Student: The target is DUF7053 domain-containing protein, from leotiomyceta.
Target sequence: MATTSISTPLPANVSEQQVITALHNHDLMIKTLCPALVSYELDSGDSSTQATYNVTDKKPIGQTTYKLTLTNVEGGVDSLVDAKPPVGSLKIAGKWRVAGGNLQEDVEIDGNMVTKKMAKGNVEKTHPEQQSKLLEEAAKA
Starting antibody, heavy and light variable domains: VH: EVQLVQSGPELKKPGASVKVSCKASGYTETSLAMNWVRQAPGQGLEWMGWIDLYFDKITYADDFKGRFVFSLDTSVSTAYLQISSLKAEDTAVYYCERRSRYSNWGQGTLVTVSS VL: DIQVTQSPSSLSASVGDRVTITCITSTDISNHLNWYQQKPGKVPKLLISGANKLQPGVPSRFSGSGSGTDFTLTISSLQPEDVATYYCLQDYDLPFTFGQGTKVEIK

In silico complex, binder last:
Amino acid sequence: MATTSISTPLPANVSEQQVITALHNHDLMIKTLCPALVSYELDSGDSSTQATYNVTDKKPIGQTTYKLTLTNVEGGVDSLVDAKPPVGSLKIAGKWRVAGGNLQEDVEIDGNMVTKKMAKGNVEKTHPEQQSKLLEEAAKA
Amino acid sequence: EVQLVQSGPELKKPGASVKVSCKASGYTETSLAMNWVRQAPGQGLEWMGWIDLYFDKITYADDFKGRFVFSLDTSVSTAYLQISSLKAEDTAVYYCERRSRYSNWGQGTLVTVSS
Amino acid sequence: DIQVTQSPSSLSASVGDRVTITCITSTDISNHLNWYQQKPGKVPKLLISGANKLQPGVPSRFSGSGSGTDFTLTISSLQPEDVATYYCLQDYDLPFTFGQGTKVEIK
């Protein structure tokens, strides 16, 4: 199990409730978390509570589709990416919470040693900007 | 359940090229990731490398950098291994393999390089 | 690269014998060692993942043990259908590396 955390202070022009509302908006979350998004479709569940989506991203090598589950909770959302690397499975679980004037994302990663390390590096590199973009969208509410 | 079906055996002359295909069929996968493994006649298994769409990464083991190229066509759920400038020592069975919860191997493709 | 040294290179044993195959790695790989079986003329088959996790459908006479650098595959009672070459594979770090194999035969 590998772990990492990302925290971004809320801008003065956005309330905690605006951010929680954005986190519960699965369309916005998918578009924020998947900047290379081609399309997504509902696989199962209910977008107002818990749903699993098939998400298709465009990569330079080709298009890839993986499952993303979003579960609305009080004060935030839980995310689960289920990806299929060449070895093992890869699961990336995020707990997104708004508290104390911060957007906090606590990430747990399970999979093969090599793919866990790659996933941790990718989260640490890209998720701060994703959080900032989410906060920008939340401010528009 | 995923099945991996490879293209048939190839007989080639030195200097030619070959493209081995590995079609994934079965339950759910529109996303394709693949290991390639070589086994020369009477020899052990060699990990050649992998191609991974989630991380957008192709990795080759050192002995396979250069003349060996992995690719994917996700529209037909097929992985490819291309070998250029074939040499006699490239004679081997080439396997595609995907290991998740289960290890799924293609049936192997014998490439024979002979003058 | 992580070197994986497998021993013995071959062995011959009687039906019912306990068979032990070892793999030693050049660096600590925790439990990231897998065992494959390749019967004559067949494709390789994963027997054990993560040093000791028996794959579905694999007979319980197969077991794996070890961590760090020393790993063992054990067949508690050799059967005629276990005639094969056995390989270990480390998947701790790239490039992944196989052991050179152990050919198991019946006397």
Every structure here is modelled and every effect on binding is computed from those models, not measured. The first trial pairs heavy-chain Trp50→Leu + light-chain His32→Phe, with each chain simply numbered from its first residue. How does that compare with the starting design?

Tutor: It is a far poorer predicted binder, so the starting design remains the running best. Trp50, in CDR-H2, lies against target Pro86, Val87 and Val114, while His32, in CDR-L1, touches target Met113. With both changes the model no longer settles on a dependable placement, so the new contacts can't be read. Leucine is smaller than tryptophan and has no aromatic ring, so it probably covers that greasy patch less well. The pairing leaves the share of each change open.

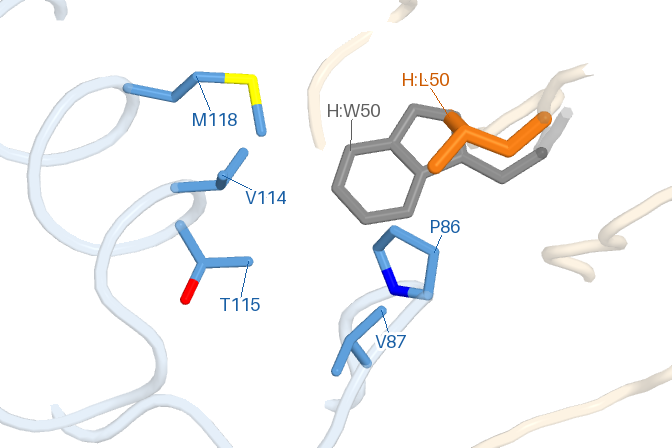
Heavy-chain Trp50→Leu near target Pro86, Val87, Val114, Thr115 and Met118, with the old side chain in gray, the new one in orange and the target in blue. Here and below, any dashes link polar atoms that lie close in one sampled model; a bond that most other predictions lack is treated as absent in the text.

Student: Next is heavy-chain Asp52→Phe + light-chain Tyr92→Trp. What happens when both go in?

Tutor: The modelled interface improves, and both changes are carried forward. In CDR-H2, Asp52 touches only target Pro86; Phe52 reaches Pro85, Pro86, Leu90 and Thr115. In CDR-L3, Tyr92 touches Met113, and Trp92 adds Asn112 plus a hydrogen bond between its own backbone and that of Met113. There is a cost: heavy-chain Trp50 gains Thr115 but loses Val87 and Val114. A likely reason for the net gain is that a large aromatic ring suits this mostly nonpolar surface better than a small charged group. The two changes can't be separated.

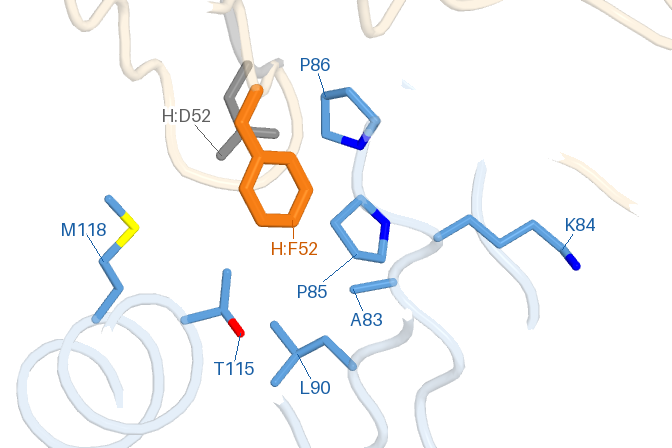
Heavy-chain Asp52→Phe beside target Ala83, Lys84, Pro85, Pro86, Leu90, Thr115 and Met118.

Student: Now that Phe52 is in place, the next trial is heavy-chain Phe52→Gln + heavy-chain Arg98→Gly. Does a polar side chain do as well there?

Tutor: Not in this pairing: it is strongly disfavored by the calculation, and the running best is unchanged. Gln52 touches target Pro86 and Met118 but gives up Pro85, Leu90 and Thr115. Arg98, in CDR-H3, uses its side chain to hydrogen-bond to the backbone of target Lys84, and glycine, with no side chain to offer, makes no steady contact. The whole pose shifts too, and heavy-chain Asn35 loses its hydrogen bond to the Pro86 backbone. Both losses may matter, and the trial doesn't divide the blame.

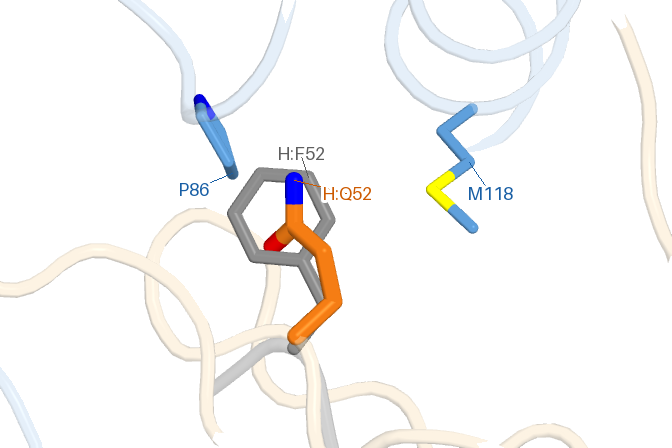
Heavy-chain Phe52→Gln near target Pro86 and Met118, with the old binder laid onto the new pose.

Student: The next pair is heavy-chain Thr30→Ser + heavy-chain Ile58→Ser. Both put in a small polar residue. How do they fare?

Tutor: Together they are computed to be very unfavorable, and neither is kept. Thr30, in CDR-H1, has only a marginal contact with target Thr65 in this model, whereas Ile58, in CDR-H2, rests on target Ile61. The variant has no reliable placement to inspect. Swapping a greasy isoleucine for a small polar serine plausibly weakens the contact with Ile61, but that remains a guess while Thr30 changes alongside it.

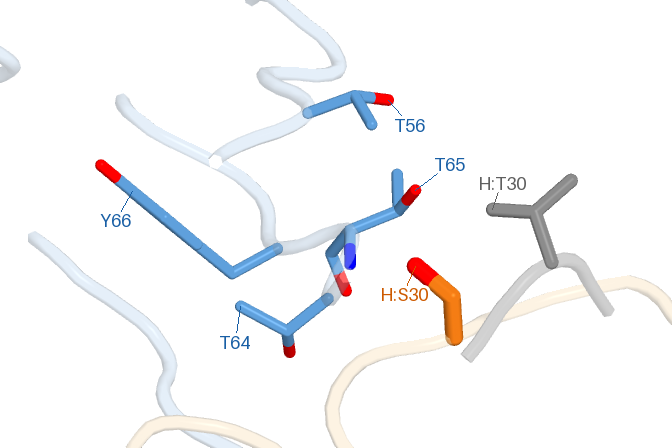
Heavy-chain Thr30→Ser near target Thr56, Thr64, Thr65 and Tyr66, with the variant laid onto the earlier design's pose.

Student: Here is a single change, heavy-chain Arg99→Tyr in CDR-H3. What does it do?

Tutor: It is predicted to diminish binding by a wide margin, so Arg99 stays. Arg99 pairs its backbone with that of target Pro86 and also touches Val87. Tyr99 still touches Val87, but the backbone pairing is gone. So are the contacts of heavy-chain Ala33 and Trp50 with Pro86, and the Asn35 hydrogen bond to its backbone. Because this change is alone, the drop belongs to it. The bulky, uncharged ring may not fit the arrangement around Pro86, though the contacts show what is lost rather than why.

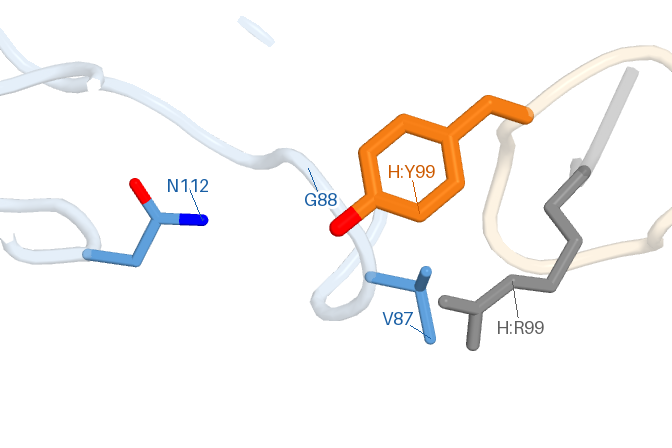
Heavy-chain Arg99→Tyr near target Val87, Gly88 and Asn112, with the old binder laid onto the new pose.

Student: Next, heavy-chain Phe55→Tyr + heavy-chain Asp56→Lys, neighbors in CDR-H2. One adds a hydroxyl and the other reverses a charge. What is the outcome?

Tutor: The modelled interface deteriorates badly, and both original residues stay. Phe55 sits among target Leu90, Met118, Ala119 and Asn122, and Asp56 touches Pro60. The model finds no trustworthy pose for the variant. Lysine brings a positive charge close to target Lys58 and Lys59, so repulsion is a reasonable suspicion. The added hydroxyl on residue 55 could also sit poorly in a largely nonpolar spot, and the trial can't tell these apart.

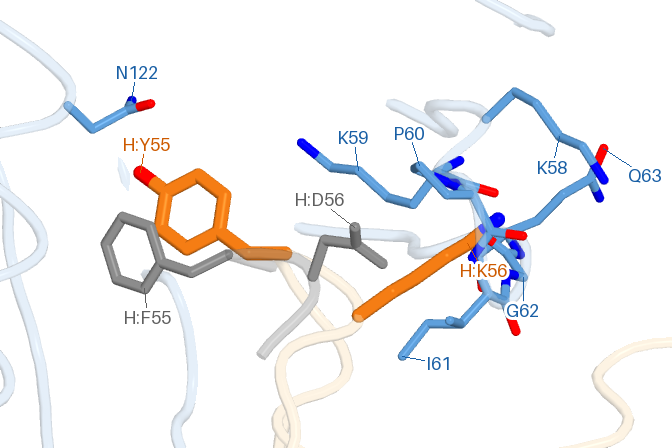
Heavy-chain Phe55→Tyr + Asp56→Lys near target Lys58, Lys59, Pro60, Ile61, Gly62, Gln63 and Asn122, with the variant laid onto the earlier design's pose.

Student: On the light chain, Phe96→Leu in CDR-L3 is tried alone. Does it matter that the ring goes?

Tutor: This is a better predicted binder, and Leu96 joins the running best. Phe96 touches target Val87 and Val114; Leu96 keeps only Val87. Elsewhere, heavy-chain Phe52 picks up Met118, and heavy-chain Asp56 now touches Lys59 and Ile61 as well as Pro60. One inference is that the smaller side chain lets the heavy chain sit more closely. The change is isolated, so the gain is its own, even though its direct contacts shrink.

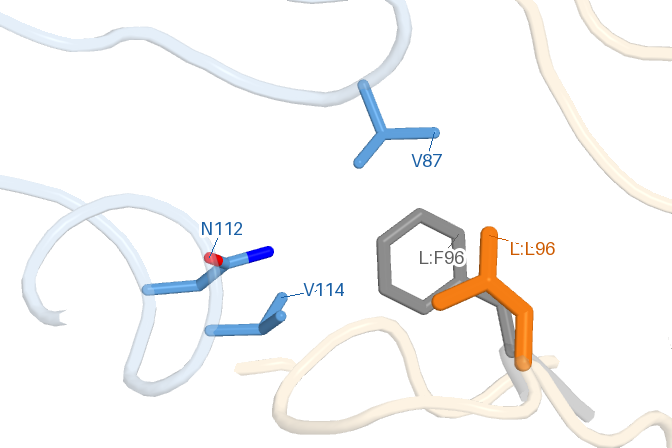
Light-chain Phe96→Leu near target Val87, Asn112 and Val114.

Student: Back to CDR-H2 with heavy-chain Leu53→Phe + heavy-chain Asp56→Ile. Would more greasy surface help?

Tutor: It is heavily disfavored by the calculation, and the running best holds. Leu53 touches target Lys59, Ile61, Gly62 and Thr64. Asp56 touches Lys59, Pro60 and Ile61, and its side chain hydrogen-bonds to the Ile61 backbone. No dependable pose emerges for the pair. Isoleucine's side chain can't make that hydrogen bond or offer a negative charge near Lys59, which may explain part of the drop; the larger Phe53 may contribute too.

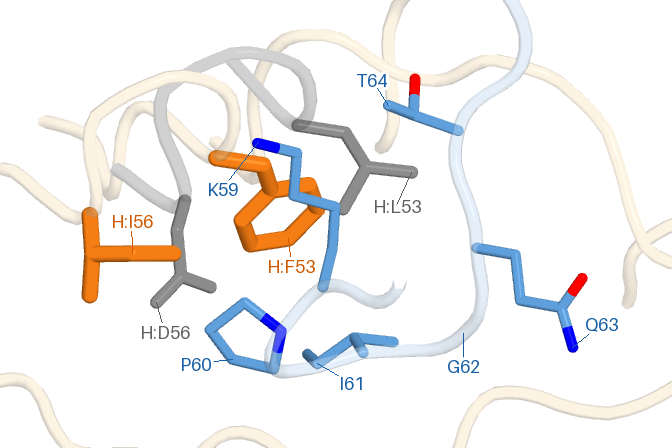
Heavy-chain Leu53→Phe + Asp56→Ile near target Lys59, Pro60, Ile61, Gly62, Gln63 and Thr64.

Student: Perhaps an aromatic ring suits position 56 better. The next trial is heavy-chain Asp56→Phe + heavy-chain Ser100→Pro.

Tutor: That pair is a much poorer predicted binder, and neither change is retained. Phe56, like isoleucine, gives up the charge and the side-chain hydrogen bond to Ile61's backbone. Ser100, in CDR-H3, has only a slight contact with target Gly88, so little is lost there directly, though proline's rigidity could disturb the loop. With the variant's placement uncertain, the split between the two stays unknown.

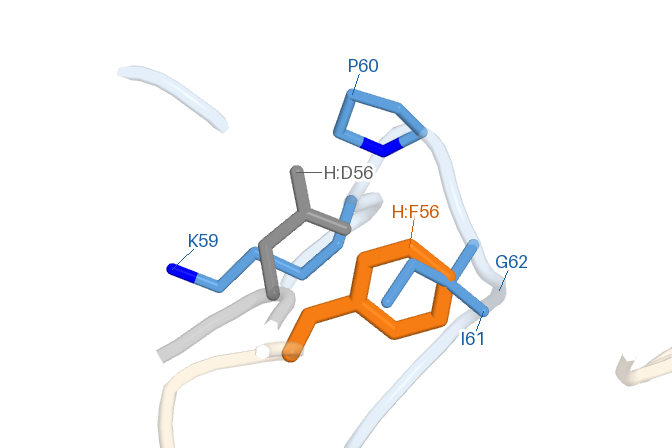
Heavy-chain Asp56→Phe near target Lys59, Pro60, Ile61 and Gly62, with the variant laid onto the earlier design's pose.

Student: Leucine is next at that position: heavy-chain Asp56→Leu + light-chain His32→Leu. What do the predictions say?

Tutor: They put it far below the running best, which keeps Asp56 and His32. His32 now touches target Asn112, a polar residue that a plain greasy leucine suits less well. Leu56 lacks what Asp56 offers beside Lys59 and Ile61. Either could contribute, and again the model gives no firm pose from which to judge.

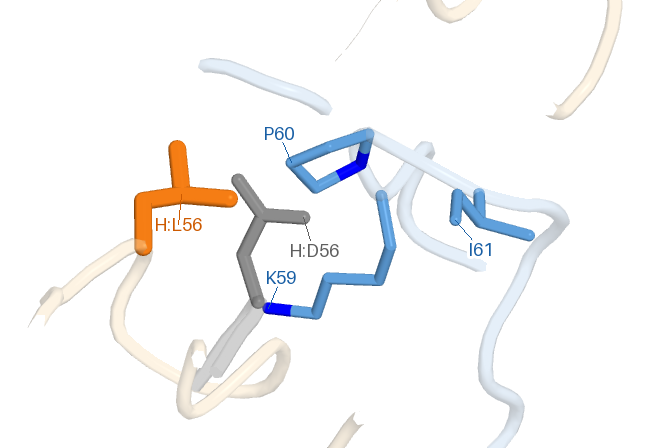
Heavy-chain Asp56→Leu near target Lys59, Pro60 and Ile61.

Student: Then heavy-chain Thr30→Ile + heavy-chain Phe52→Leu. Leucine is still greasy, so can it stand in for Phe52?

Tutor: Not in this company: the pair is predicted to diminish binding greatly, and both residues stay as they were. Phe52 spans target Pro85, Pro86, Leu90, Thr115 and Met118, and a smaller, nonaromatic leucine probably covers less of that. Thr30 hydrogen-bonds to Thr65, which isoleucine's side chain can't do. The variant's pose is too uncertain to show which loss weighs more.

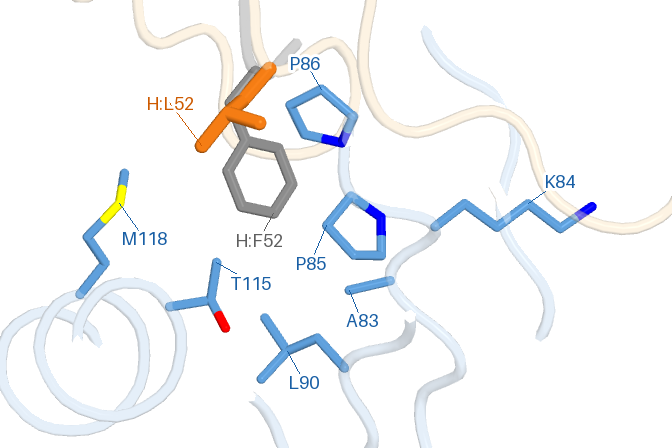
Heavy-chain Phe52→Leu near target Ala83, Lys84, Pro85, Pro86, Leu90, Thr115 and Met118, with the variant laid onto the earlier design's pose.

Student: The next trial moves toward polar groups with heavy-chain Leu53→Thr + light-chain His32→Tyr. How does it come out?

Tutor: It is computed to be favorable, and both changes enter the running best. Thr53 trades Leu53's contacts with Lys59, Ile61 and Gly62 for a hydrogen bond to target Thr64. Tyr32 keeps contact with Asn112, adds Gly111, and hydrogen-bonds through its side chain to the Gly111 backbone. Light-chain Asp91 loses its touch on Val87. Polar groups able to hydrogen-bond seem to suit both spots, but the gain belongs to the pair.

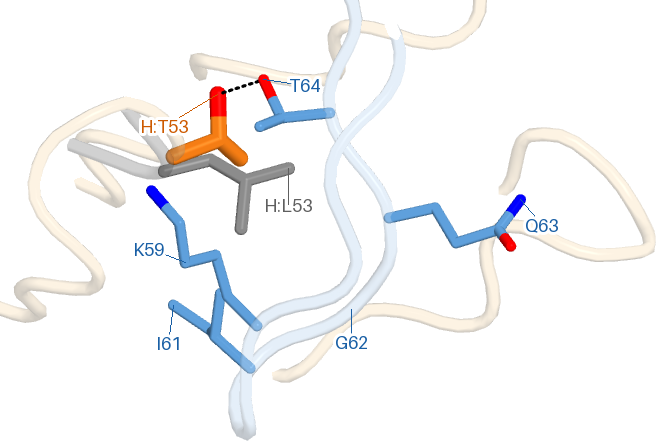
Heavy-chain Leu53→Thr near target Lys59, Ile61, Gly62, Gln63 and Thr64.

Student: With those in place, heavy-chain Phe52→Glu + heavy-chain Asp56→Leu takes a charge away from one position and puts it at another. Does that work?

Tutor: The modelled interface deteriorates sharply, so Phe52 and Asp56 remain. Glu52 keeps only Met118 of Phe52's five contacts, and Leu56 keeps only Pro60. The pose shifts, and the hydrogen bonds from Asn35 to the Pro86 backbone and from Thr53 to Thr64 disappear. A charged group is a likely mismatch for the nonpolar surface under residue 52, but the loss of Asp56 is mixed in.

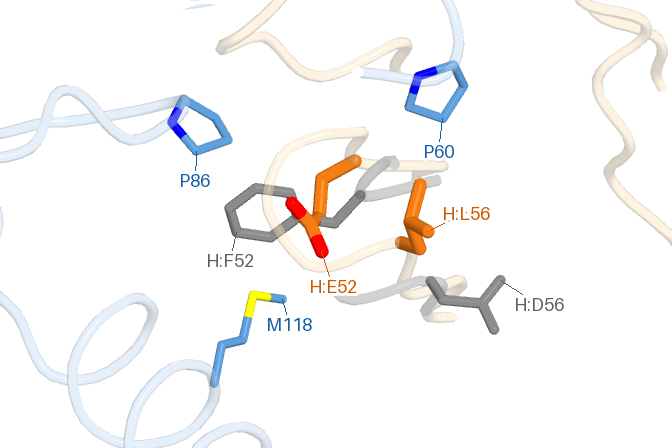
Heavy-chain Phe52→Glu + Asp56→Leu near target Pro60, Pro86 and Met118, with the old binder laid onto the new pose.

Student: Leu56 returns with a milder partner: heavy-chain Ile51→Val + heavy-chain Asp56→Leu. Is it tolerated now?

Tutor: No, it is a far poorer predicted binder, and the running best is untouched. Ile51 rests on target Ile61, and valine is only slightly smaller and just as greasy. The loss of Asp56's charge and hydrogen bond therefore looks the likelier cause, though that is an inference, since no confident arrangement is available and valine was never tried alone.

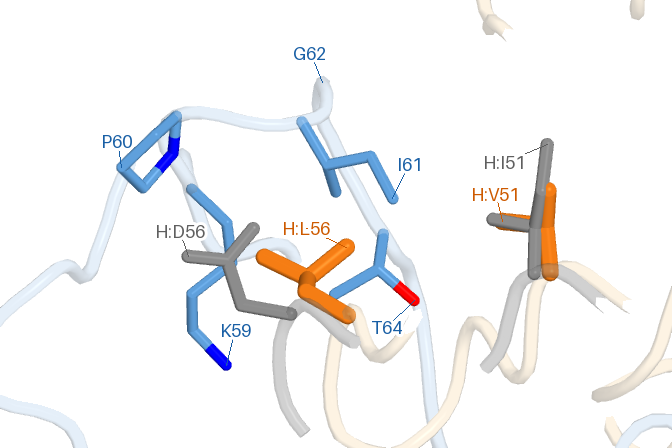
Heavy-chain Ile51→Val + Asp56→Leu near target Lys59, Pro60, Ile61, Gly62 and Thr64, with the variant laid onto the earlier design's pose.

Student: Light-chain Asp93→Glu, in CDR-L3, keeps the charge and only lengthens the side chain. Surely that is a small matter?

Tutor: The calculation says otherwise: the change is very unfavorable, and Asp93 stays. Asp93 touches target Met113; Glu93 loses that and has only a faint contact with Val114, while neighboring Trp92 lets go of Asn112. The charge is the same, so the extra length is the natural suspect. Still, these contact losses are modest and don't fully account for so large a drop.

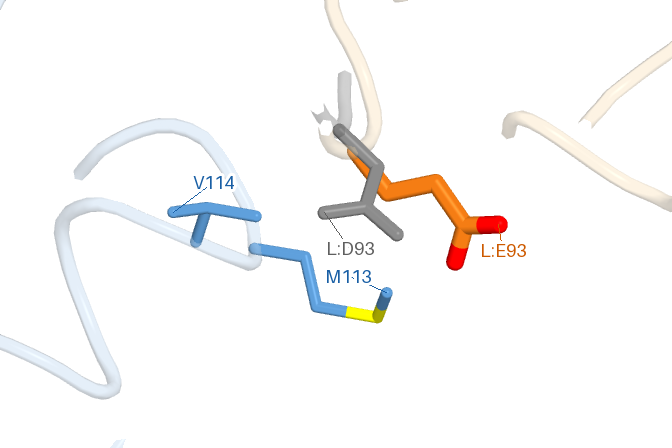
Light-chain Asp93→Glu near target Met113 and Val114.

Student: Finally there is heavy-chain Asp56→Gly, alone. What does it show?

Tutor: It is predicted to diminish binding severely, and Asp56 is kept. Gly56 has no steady target contact, so the touches on Lys59, Pro60 and Ile61 and the hydrogen bond to Ile61's backbone all go. The pose shifts, costing Asn35 its hydrogen bond to the Pro86 backbone and Trp50 its contact with Pro86. With nothing else changed, this trial ties a large loss to removing the Asp56 side chain.

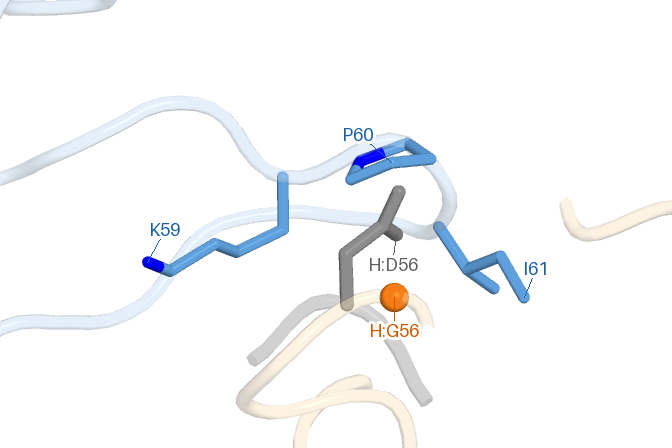
Heavy-chain Asp56→Gly near target Lys59, Pro60 and Ile61.

Student: So which design stands at the end?

Tutor: The overall best carries heavy-chain Asp52→Phe and Leu53→Thr with light-chain His32→Tyr, Tyr92→Trp and Phe96→Leu. It is a far better predicted binder than the starting design.
Final design: VH: EVQLVQSGPELKKPGASVKVSCKASGYTETSLAMNWVRQAPGQGLEWMGWIFTYFDKITYADDFKGRFVFSLDTSVSTAYLQISSLKAEDTAVYYCERRSRYSNWGQGTLVTVSS VL: DIQVTQSPSSLSASVGDRVTITCITSTDISNYLNWYQQKPGKVPKLLISGANKLQPGVPSRFSGSGSGTDFTLTISSLQPEDVATYYCLQDWDLPLTFGQGTKVEIK

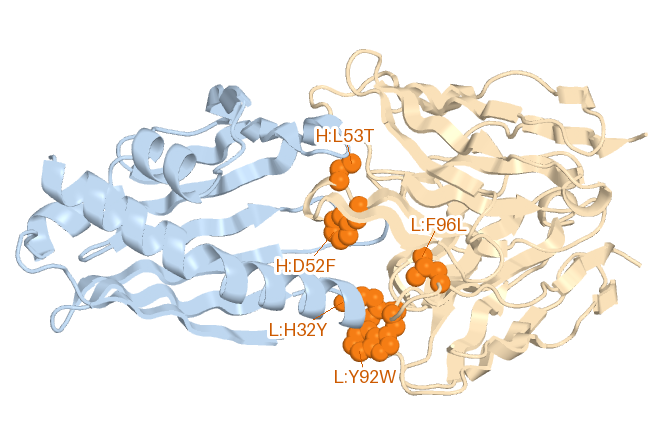
The whole final complex, with the target in pale blue, the binder in pale orange and the side chains that differ from the start as orange spheres.

Student: What does this target want from a binder, then?

Tutor: The predictions favor a heavy-chain CDR-H2 that carries most of the interface. Position 56 gives the clearest lesson: keep aspartate, which touches Lys59, Pro60 and Ile61 and hydrogen-bonds to the Ile61 backbone. Glycine alone is much worse, and lysine, isoleucine, phenylalanine and leucine all fail in company with other changes.

At position 52, a large aromatic side chain is favored over the nonpolar surface of Pro85, Pro86, Leu90 and Met118. Glutamine, leucine and glutamate all do far worse, though always alongside another change. Trp50 and Phe55 also look worth keeping as large aromatics, and Ile51 and Ile58 as greasy contacts for Ile61, but none of these four was tested alone. At position 53, threonine does well beside Thr64, with its partner sharing the credit.

In CDR-H3, keep Arg99: replacing it with tyrosine alone costs the backbone pairing with Pro86 and much around it. Arg98 is a more tentative case.

On the light chain, leucine at 96 is favored over the bulkier phenylalanine, and aspartate at 93 over the longer glutamate, both from single changes. Tyrosine at 32, near Gly111 and Asn112, and tryptophan at 92, against Asn112 and Met113, each arrive in a favorable pair, so their own shares remain open.

What to avoid, then, is losing the negative charge at heavy-chain 56, putting polar or charged groups at 52, and assuming that a bigger or longer side chain always helps.